# Substitutions in a minibinder against pyridoxal phosphate homeostasis protein

The target was pyridoxal phosphate homeostasis protein from Myxococcota.

Target sequence: MLIGVSKRQPIAAIRELAAAGLDAFGENYAQEFRDKRAALADLPALAWHFIGALQSNKVKLVVGDALIHTVDRARLIDAIERRAAQRSCTQEVLIEVQLAPEERKAGVAPDELPALLDHLAGCEHVVCTGLMTIPPVASELETRRYFASLRTLRDRLAASARRNVDLRHLSMGMSADFELAILEGATHVRVGTALFGPRPG

Starting binder, the first reference: MEDSLEELYKKFADAKKEAKEILKGNKELLESAEEFANSAAAIISYLEKKKPSKEEYEENMKILRFLLFAFRRFIKKAQ

Predicted complex (target, then binder):
Amino acid sequence: MLIGVSKRQPIAAIRELAAAGLDAFGENYAQEFRDKRAALADLPALAWHFIGALQSNKVKLVVGDALIHTVDRARLIDAIERRAAQRSCTQEVLIEVQLAPEERKAGVAPDELPALLDHLAGCEHVVCTGLMTIPPVASELETRRYFASLRTLRDRLAASARRNVDLRHLSMGMSADFELAILEGATHVRVGTALFGPRPG
Amino acid sequence: MEDSLEELYKKFADAKKEAKEILKGNKELLESAEEFANSAAAIISYLEKKKPSKEEYEENMKILRFLLFAFRRFIKKAQ
Repeated sequence: MLIGVSKRQPIAAIRELAAAGLDAFGENYAQEFRDKRAALADLPALAWHFIGALQSNKVKLVVGDALIHTVDRARLIDAIERRAAQRSCTQEVLIEVQLAPEERKAGVAPDELPALLDHLAGCEHVVCTGLMTIPPVASELETRRYFASLRTLRDRLAASARRNVDLRHLSMGMSADFELAILEGATHVRVGTALFGPRPG
Repeated sequence: MEDSLEELYKKFADAKKEAKEILKGNKELLESAEEFANSAAAIISYLEKKKPSKEEYEENMKILRFLLFAFRRFIKKAQ
């Protein structure tokens, strides 16, 4: 799946790419996402993805309206669960994994991931369908190794059945490296500048 | 009547040649265009060599068709 990263892009640009056949868009900021979804309510077939950091106090702006890629802690899962219960919906999430702790602070460490999935399995309104990562800036070889690591981690953990967990998705790869991610098994790539192009003027 | 993989390869090659002529006065945009074309070529090579499942093949073909549209749009907006 190709996700057009539409943060800070005007509605007109989203409409143009949607008319050309892009059916999935990713937003990073909860208030901007809410406003854009309302402005684009006439296009109900668009698939929305939330790909930015999500604060627990902002889950109401996102839950029920997007696939959330950036879940990395039990407290956020609990906030999502409460909101999804209030909306009588099931919220699909991907767990963000921290593969380079000295380079990035976001994401759950791989050795903490099984416990986080166990926590999620106790929910009634949250399901996990995969993993997400944003590796640090690195060489092509190192970047492919990060993507392969996420795939290997997904495959290893998928061997253990858990309620509400069906690890099939890999959200990895962005404008600079999405082809490398596809080569390593990405199911979702998040591309912004390569799709929206340079700004006029 | 959607383009085959061979047709997409040719169309990306033609668009890359067009980008080199249009963007030769802007090194940064030319480098971006070349990276874009190289990324598409890598996906095409993957589809030819690995022969993934029908589902994965069709999803990547959909990506390639949209990338061609986006690449042409990138070149046009940069004029």

All structures and binding outcomes described here were predicted by computation, not measured.

## 1. Variant N60Q+I63L+R73K

The model suggested that N60Q+I63L+R73K left affinity far lower than before. In binder helix 3, N60 and I63 had only grazed the target, whereas R73 had packed against target E16 and L17, formed a salt bridge with E16 and hydrogen-bonded to the backbone of L195 and F196. Lysine lacks arginine's broad array of hydrogen-bond donors, a possible cause, but the variant could not be placed reliably on the target.

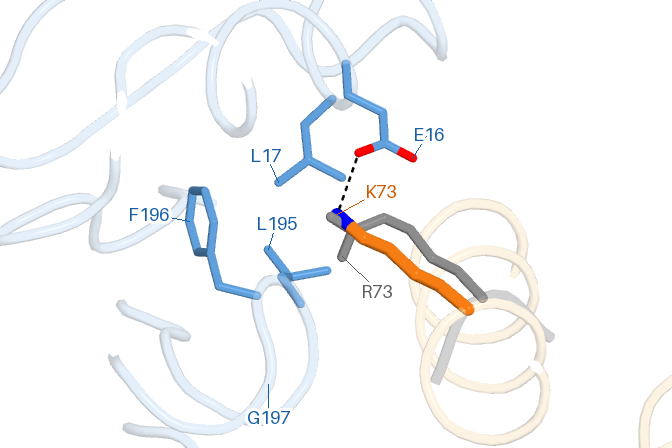
R73K near target E16, L17, L195 and F196, with the old side chain gray, the new one orange and target residues blue. Throughout, dashed lines are the polar contacts of just the one model drawn; the text follows the consensus of the predictions, so the two can differ.

## 2. Variant S39V+F66M+A70F

Our model suggested that S39V+F66M+A70F severely hindered recognition of the target. Binder F66, in helix 3, had occupied a largely hydrophobic patch formed by target L2, L17, A20, G21, L22 and L195, and binder A70 had also touched L195. In helix 2, S39 had hydrogen-bonded to target E179. No dependable complex emerged, so the lost ring, the lost hydroxyl and crowding at position 70 all remained possible explanations.

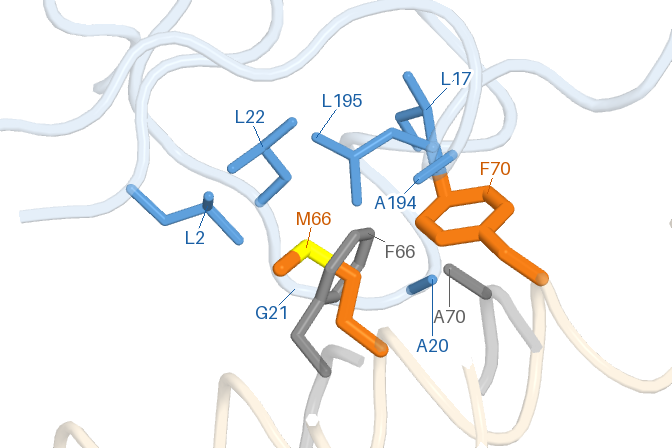
F66M and A70F beside target L2, L17, L22 and L195.

## 3. Variant S39G+F69Y

S39G+F69Y brought a predicted gain in affinity and became the reference. Binder S39 had rested against target F178 and E179, but glycine gave up the hydrogen bond and only brushed E179. In helix 3, Y69 lay against target A20 just as phenylalanine had. These contacts did not explain the improvement.

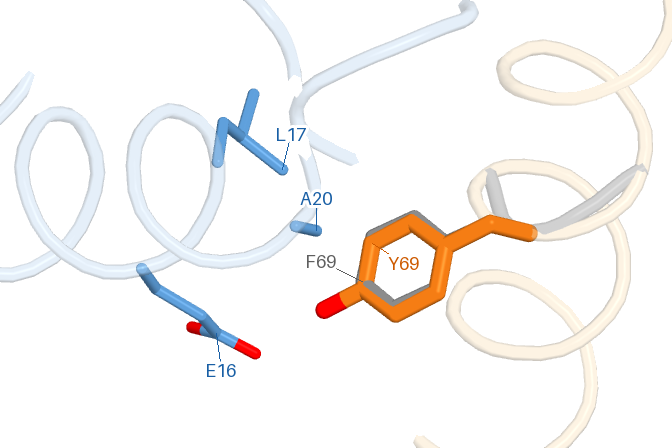
F69Y with target E16, L17 and A20.

## 4. Variant A42N+N60W+R73Y

A42N+N60W+R73Y was predicted to leave the binder much less able to bind, and its position on the target became uncertain. Binder A42, in helix 2, had sat against target E179, while N60 had skimmed target I182. Both side chains grew, which may have caused crowding, and a neutral tyrosine could not reproduce the salt bridge from binder R73 to target E16.

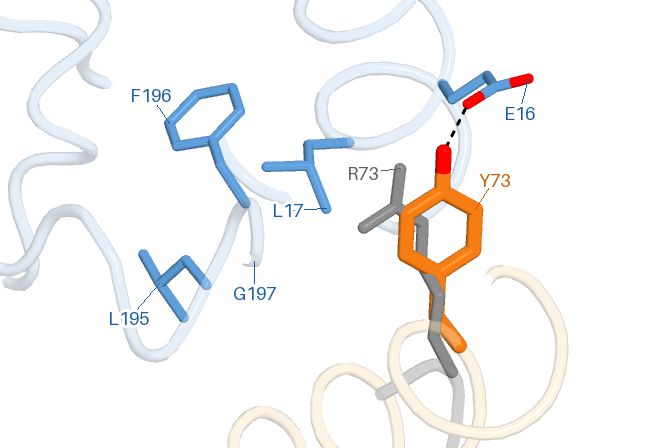
R73Y near target E16, L17 and F196.

## 5. Variant L29F+E59D+N60F

In this model, L29F+E59D+N60F appeared to leave the binder far worse at binding, with no trustworthy bound arrangement. Binder L29, in helix 2, had contacted target P198, and E59, in helix 3, had hydrogen-bonded to the backbone of target M1. Aspartate keeps the charge but may have been too short for that bond, and either new ring may have fitted poorly.

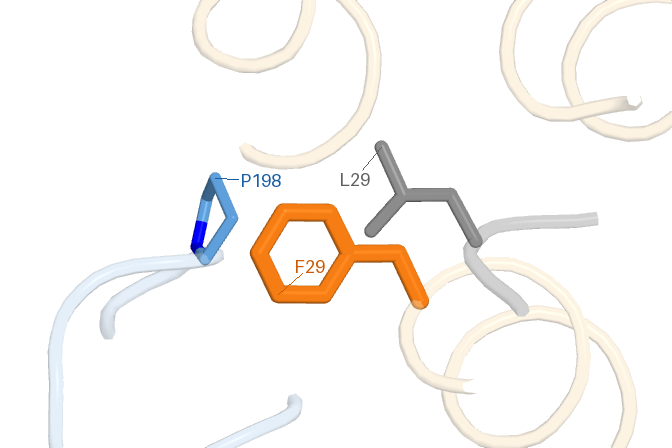
L29F beside target P198.

## 6. Variant Y46I+I63D+F66W

The model suggested that Y46I+I63D+F66W left affinity far below that of the reference. Binder W66 retained part of the phenylalanine's patch but lost target L2 and A20, while position 46, in helix 2, switched from target L183 to I182. Binder D63 made new hydrogen bonds to the backbone of target M1 and L2, as binder E59 lost its own.

Elsewhere in helix 2, E35 and N38 gained contacts, but I43 left target F178 and E179. The new polar interactions apparently did not compensate for the disturbed packing.

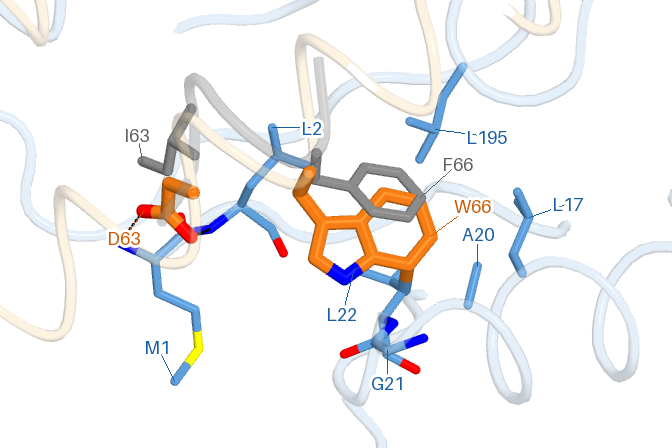
F66W and I63D among target M1, L2, L17, L22 and L195.

## 7. Variant G39K+I43F

Our model suggested that G39K+I43F strongly hindered recognition. Binder K39 reached further than glycine, lying against target A176 and E179 and hydrogen-bonding to the A176 backbone. Binder F43 kept isoleucine's partners, target F178, E179 and I182, but its neighbor A42 lost touch with E179. Two larger side chains on one face of helix 2 may have prevented it from seating closely.

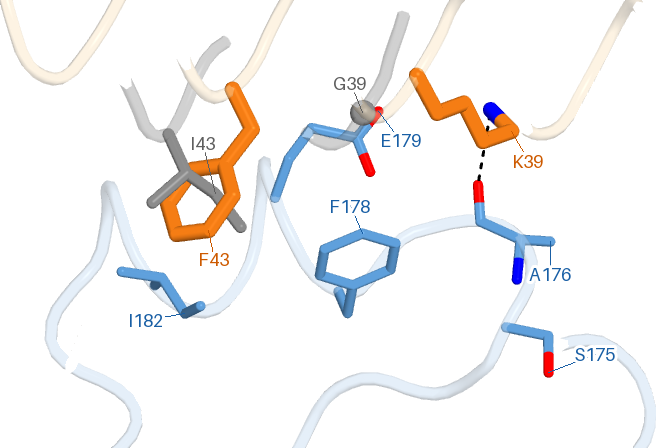
I43F and G39K with target A176, F178, E179 and I182.

## 8. Variant E31K+F66V+R73Y

E31K+F66V+R73Y gave a large predicted loss of affinity, and no convincing complex formed. Binder E31, in helix 2, had made no lasting target contact, so the other substitutions were likelier causes. Valine offered much less surface than F66 to the patch around target L17 and L22, and tyrosine again removed the positive charge facing target E16.

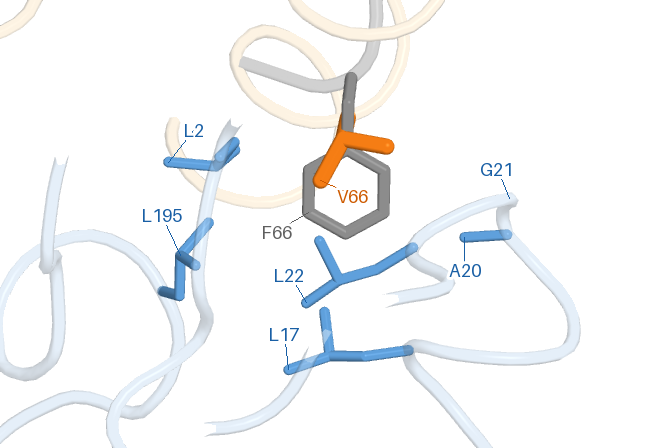
F66V amid target L2, L17, A20, L22 and L195.

## 9. Variant L67W+R73K

L67W+R73K was expected to leave the binder far less able to bind. In helix 3, W67 kept leucine's contact with target F178 and added A194. Binder K73 preserved the salt bridge to target E16 and the bond to the F196 backbone, but not arginine's packing against E16 and L17. Although binder I63 and Y69 gained contacts, F66 lost target L17 and L195. Retaining the polar links was apparently insufficient when the packing around them changed.

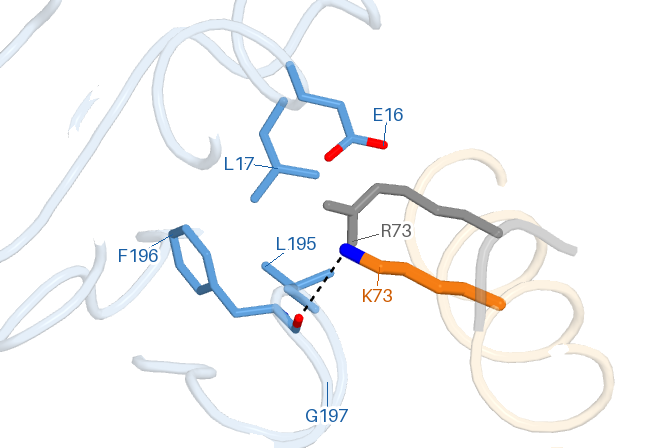
R73K beside target E16, L17 and F196.

## 10. Variant D14E+F71I+F74Y

In this model, D14E+F71I+F74Y appeared to leave the binder far better at binding, and all three substitutions entered the reference. Binder F74, in helix 3, had lain against target G197 and P198. Tyrosine kept the G197 contact and hydrogen-bonded to the backbone of target A194. Binder F36, in helix 2, extended its packing from target A194 to F178, V191 and L195, while binder A70 lost L195.

A hydroxyl on an existing ring can reach a backbone carbonyl with little added bulk, making F74Y a plausible contributor. Positions 14 (helix 1) and 71 (helix 3) had no persistent target contact before or after, but indirect effects could not be excluded.

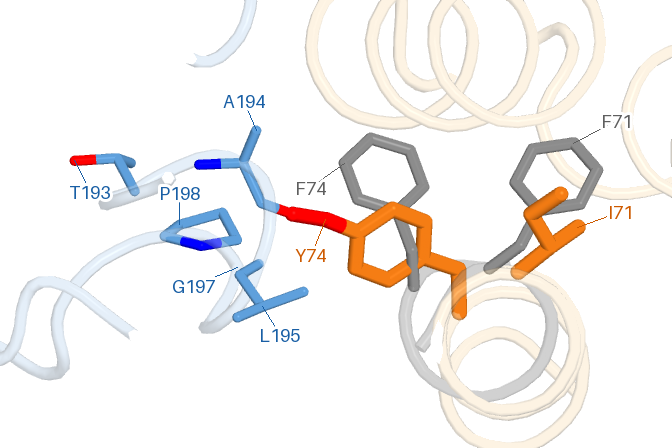
F74Y and F71I with target A194, G197 and P198.

## 11. Variant N38K+I63S

The model suggested that N38K+I63S left affinity about where it was, and the reference was retained. Binder K38 touched target E179, whereas asparagine had lacked a regular partner. Binder S63 only grazed target L2, where isoleucine had brushed M1, L2 and I182. Binder A42 gained target I182 and L183, while binder L29 lost P198 and binder F36 lost F178 and V191. These shifts may have been minor or may have offset one another.

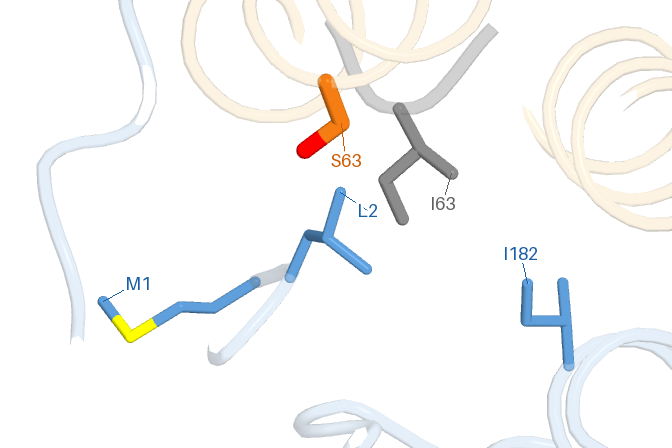
I63S near target M1, L2 and I182.

## 12. Variant E59D+R73K

Our model suggested that E59D+R73K hindered recognition of the target. Binder D59 lost glutamate's hydrogen bond to target M1 and scarcely reached that residue. Binder K73 kept only the salt bridge with target E16, losing the packing and the bond to target F196, and binder K77 lost its own bridge to E16. Both substitutions conserved charge, so side-chain reach and shape probably mattered too.

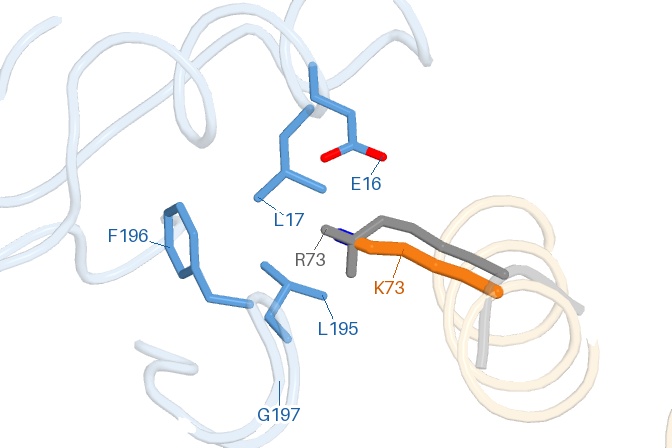
R73K with target E16, L17, L195 and F196.

## 13. Variant N60Y+K62N

N60Y+K62N produced a steep predicted loss of affinity. Binder K62, in helix 3, had formed a salt bridge with D23 in a target loop, but the shorter, neutral asparagine found no stable partner. Binder Y60 merely skimmed target I182 and A186. In helix 2, I43 lost target F178 and E179, and Y46 lost target L183. Either the missing charge pair or displacement by the new ring could have been responsible.

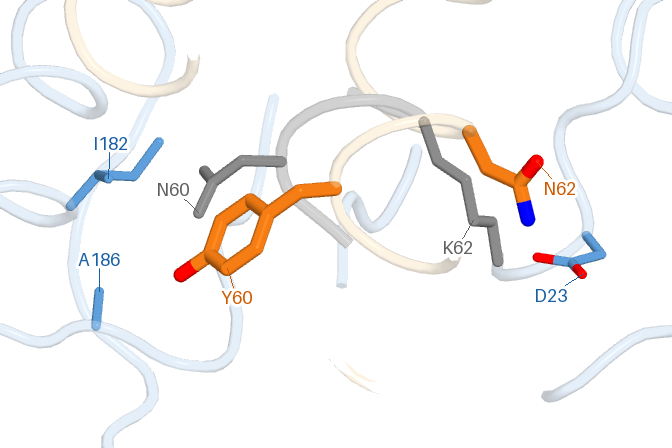
N60Y and K62N with target D23, I182 and A186.

## 14. Variant N60M+K62T

N60M+K62T was predicted to leave the binder much less able to bind, and its placement was unresolved. Threonine could not replace the salt bridge from binder K62 to target D23, while methionine lengthened a side chain that had hardly touched target I182. Because both positions again changed together, their effects could not be separated.

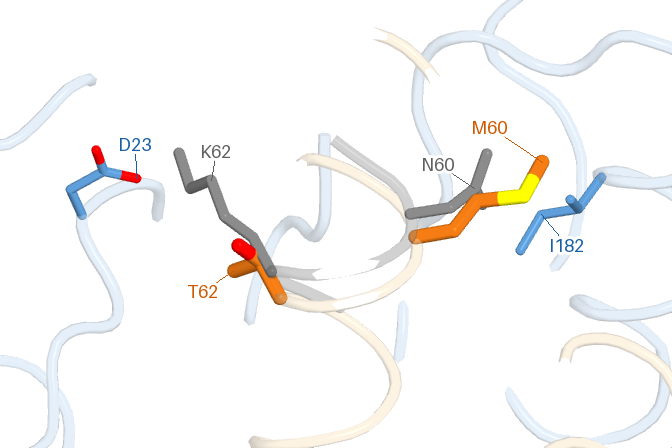
N60M and K62T near target D23 and I182.

## 15. Variant E59L+I63W+R73I

In this model, E59L+I63W+R73I appeared to leave the binder far worse at binding. Nonpolar side chains could not supply the links from binder E59 to target M1, or from binder R73 to target E16 and F196. Tryptophan also added bulk where binder I63 had lightly met target M1, L2 and I182. Without a reliable bound structure, these explanations remained tentative.

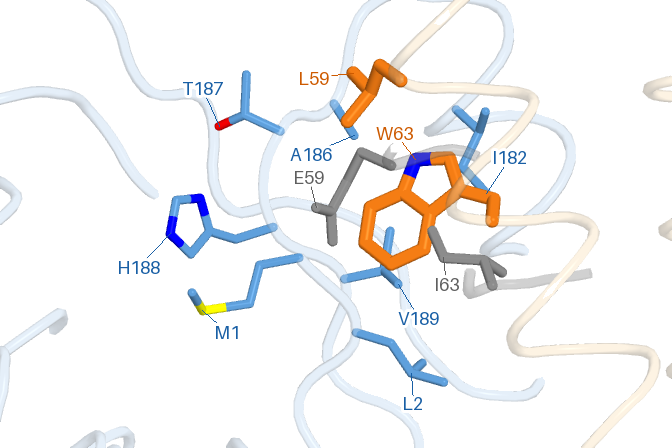
I63W and E59L with target M1, L2, I182 and A186.

## 16. Variant N60Y+R73F

The model suggested that N60Y+R73F left affinity much lower, with no well-defined binding mode. Phenylalanine could offer neither the charge that binder R73 had presented to target E16 nor a side-chain donor for target F196. Binder Y60 may also have been too large for its place near target I182.

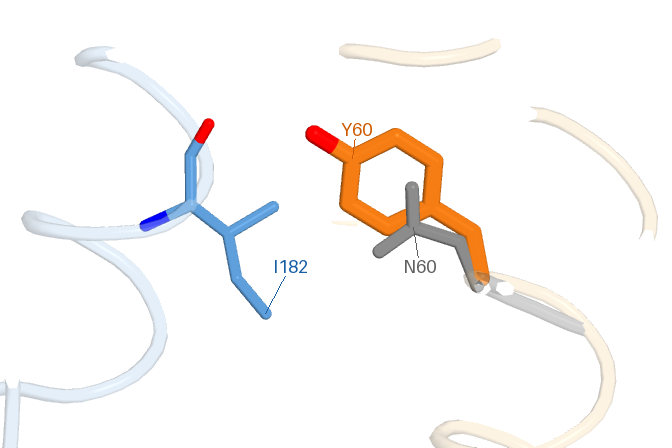
N60Y beside target I182, with the variant superimposed on the earlier design's pose.

## 17. Variant F36L+F66V+R73F

Our model suggested that F36L+F66V+R73F greatly hindered recognition. Binder L36 kept target A194 but lost F178, V191 and L195. Binder V66 reached only target L2 and L22, and binder F73 rested on target E16 without arginine's polar bonds. Binder K77 also lost its salt bridge. New contacts from binder Y69 and Y74 seemingly could not make up for this thinner interface.

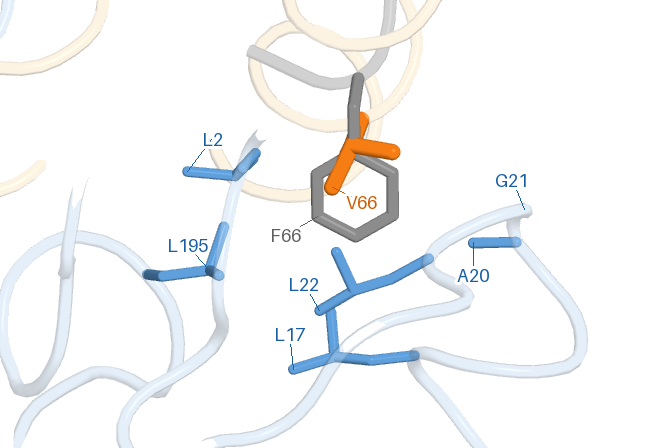
F66V with target L2, L17, L22 and L195.

## The final design and what the predictions favored

The best design was variant 10, carrying D14E+S39G+F69Y+F71I+F74Y relative to the start. Its interface was modelled with confidence, and its predicted binding was far better than that of the starting binder.

Final sequence: MEDSLEELYKKFAEAKKEAKEILKGNKELLESAEEFANGAAAIISYLEKKKPSKEEYEENMKILRFLLYAIRRYIKKAQ

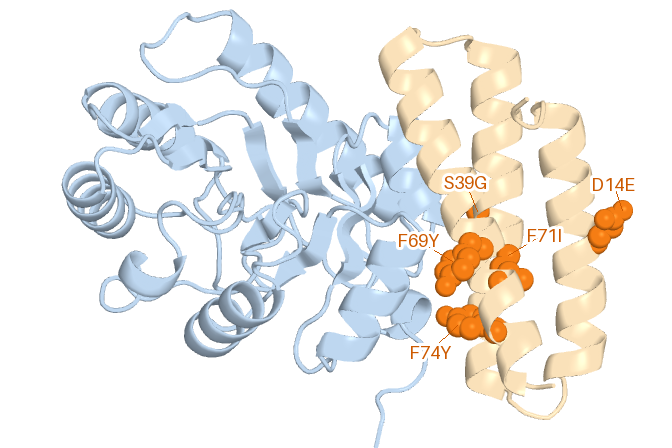
The final complex, with the target pale blue, the binder pale orange and side chains that differ from the start as orange spheres.

The predictions favored a hydrophobic face built from binder helices 2 and 3, although no substitution was tested alone and each preference was therefore an inference. Phenylalanine at 66 covered the target patch around L2, L17, L22 and L195, and variants with methionine, valine or tryptophan there fared much worse. Aromatic F36 and aliphatic I43 and L67 gathered around target F178, with binder Y46 against target L183. Glycine at 39 and tyrosines at 69 and 74 accompanied the gains, the last adding a hydrogen bond to the target backbone.

Around this face, the predictions favored long polar side chains: arginine at 73 for target E16 and F196, lysine at 62 for target D23, and glutamate at 59 for target M1. Position 63 tolerated serine, at least alongside N38K. The changes to avoid, on this evidence, were replacing R73 even with lysine, shortening or neutralizing E59 or K62, and adding bulk at binder positions 39 or 60.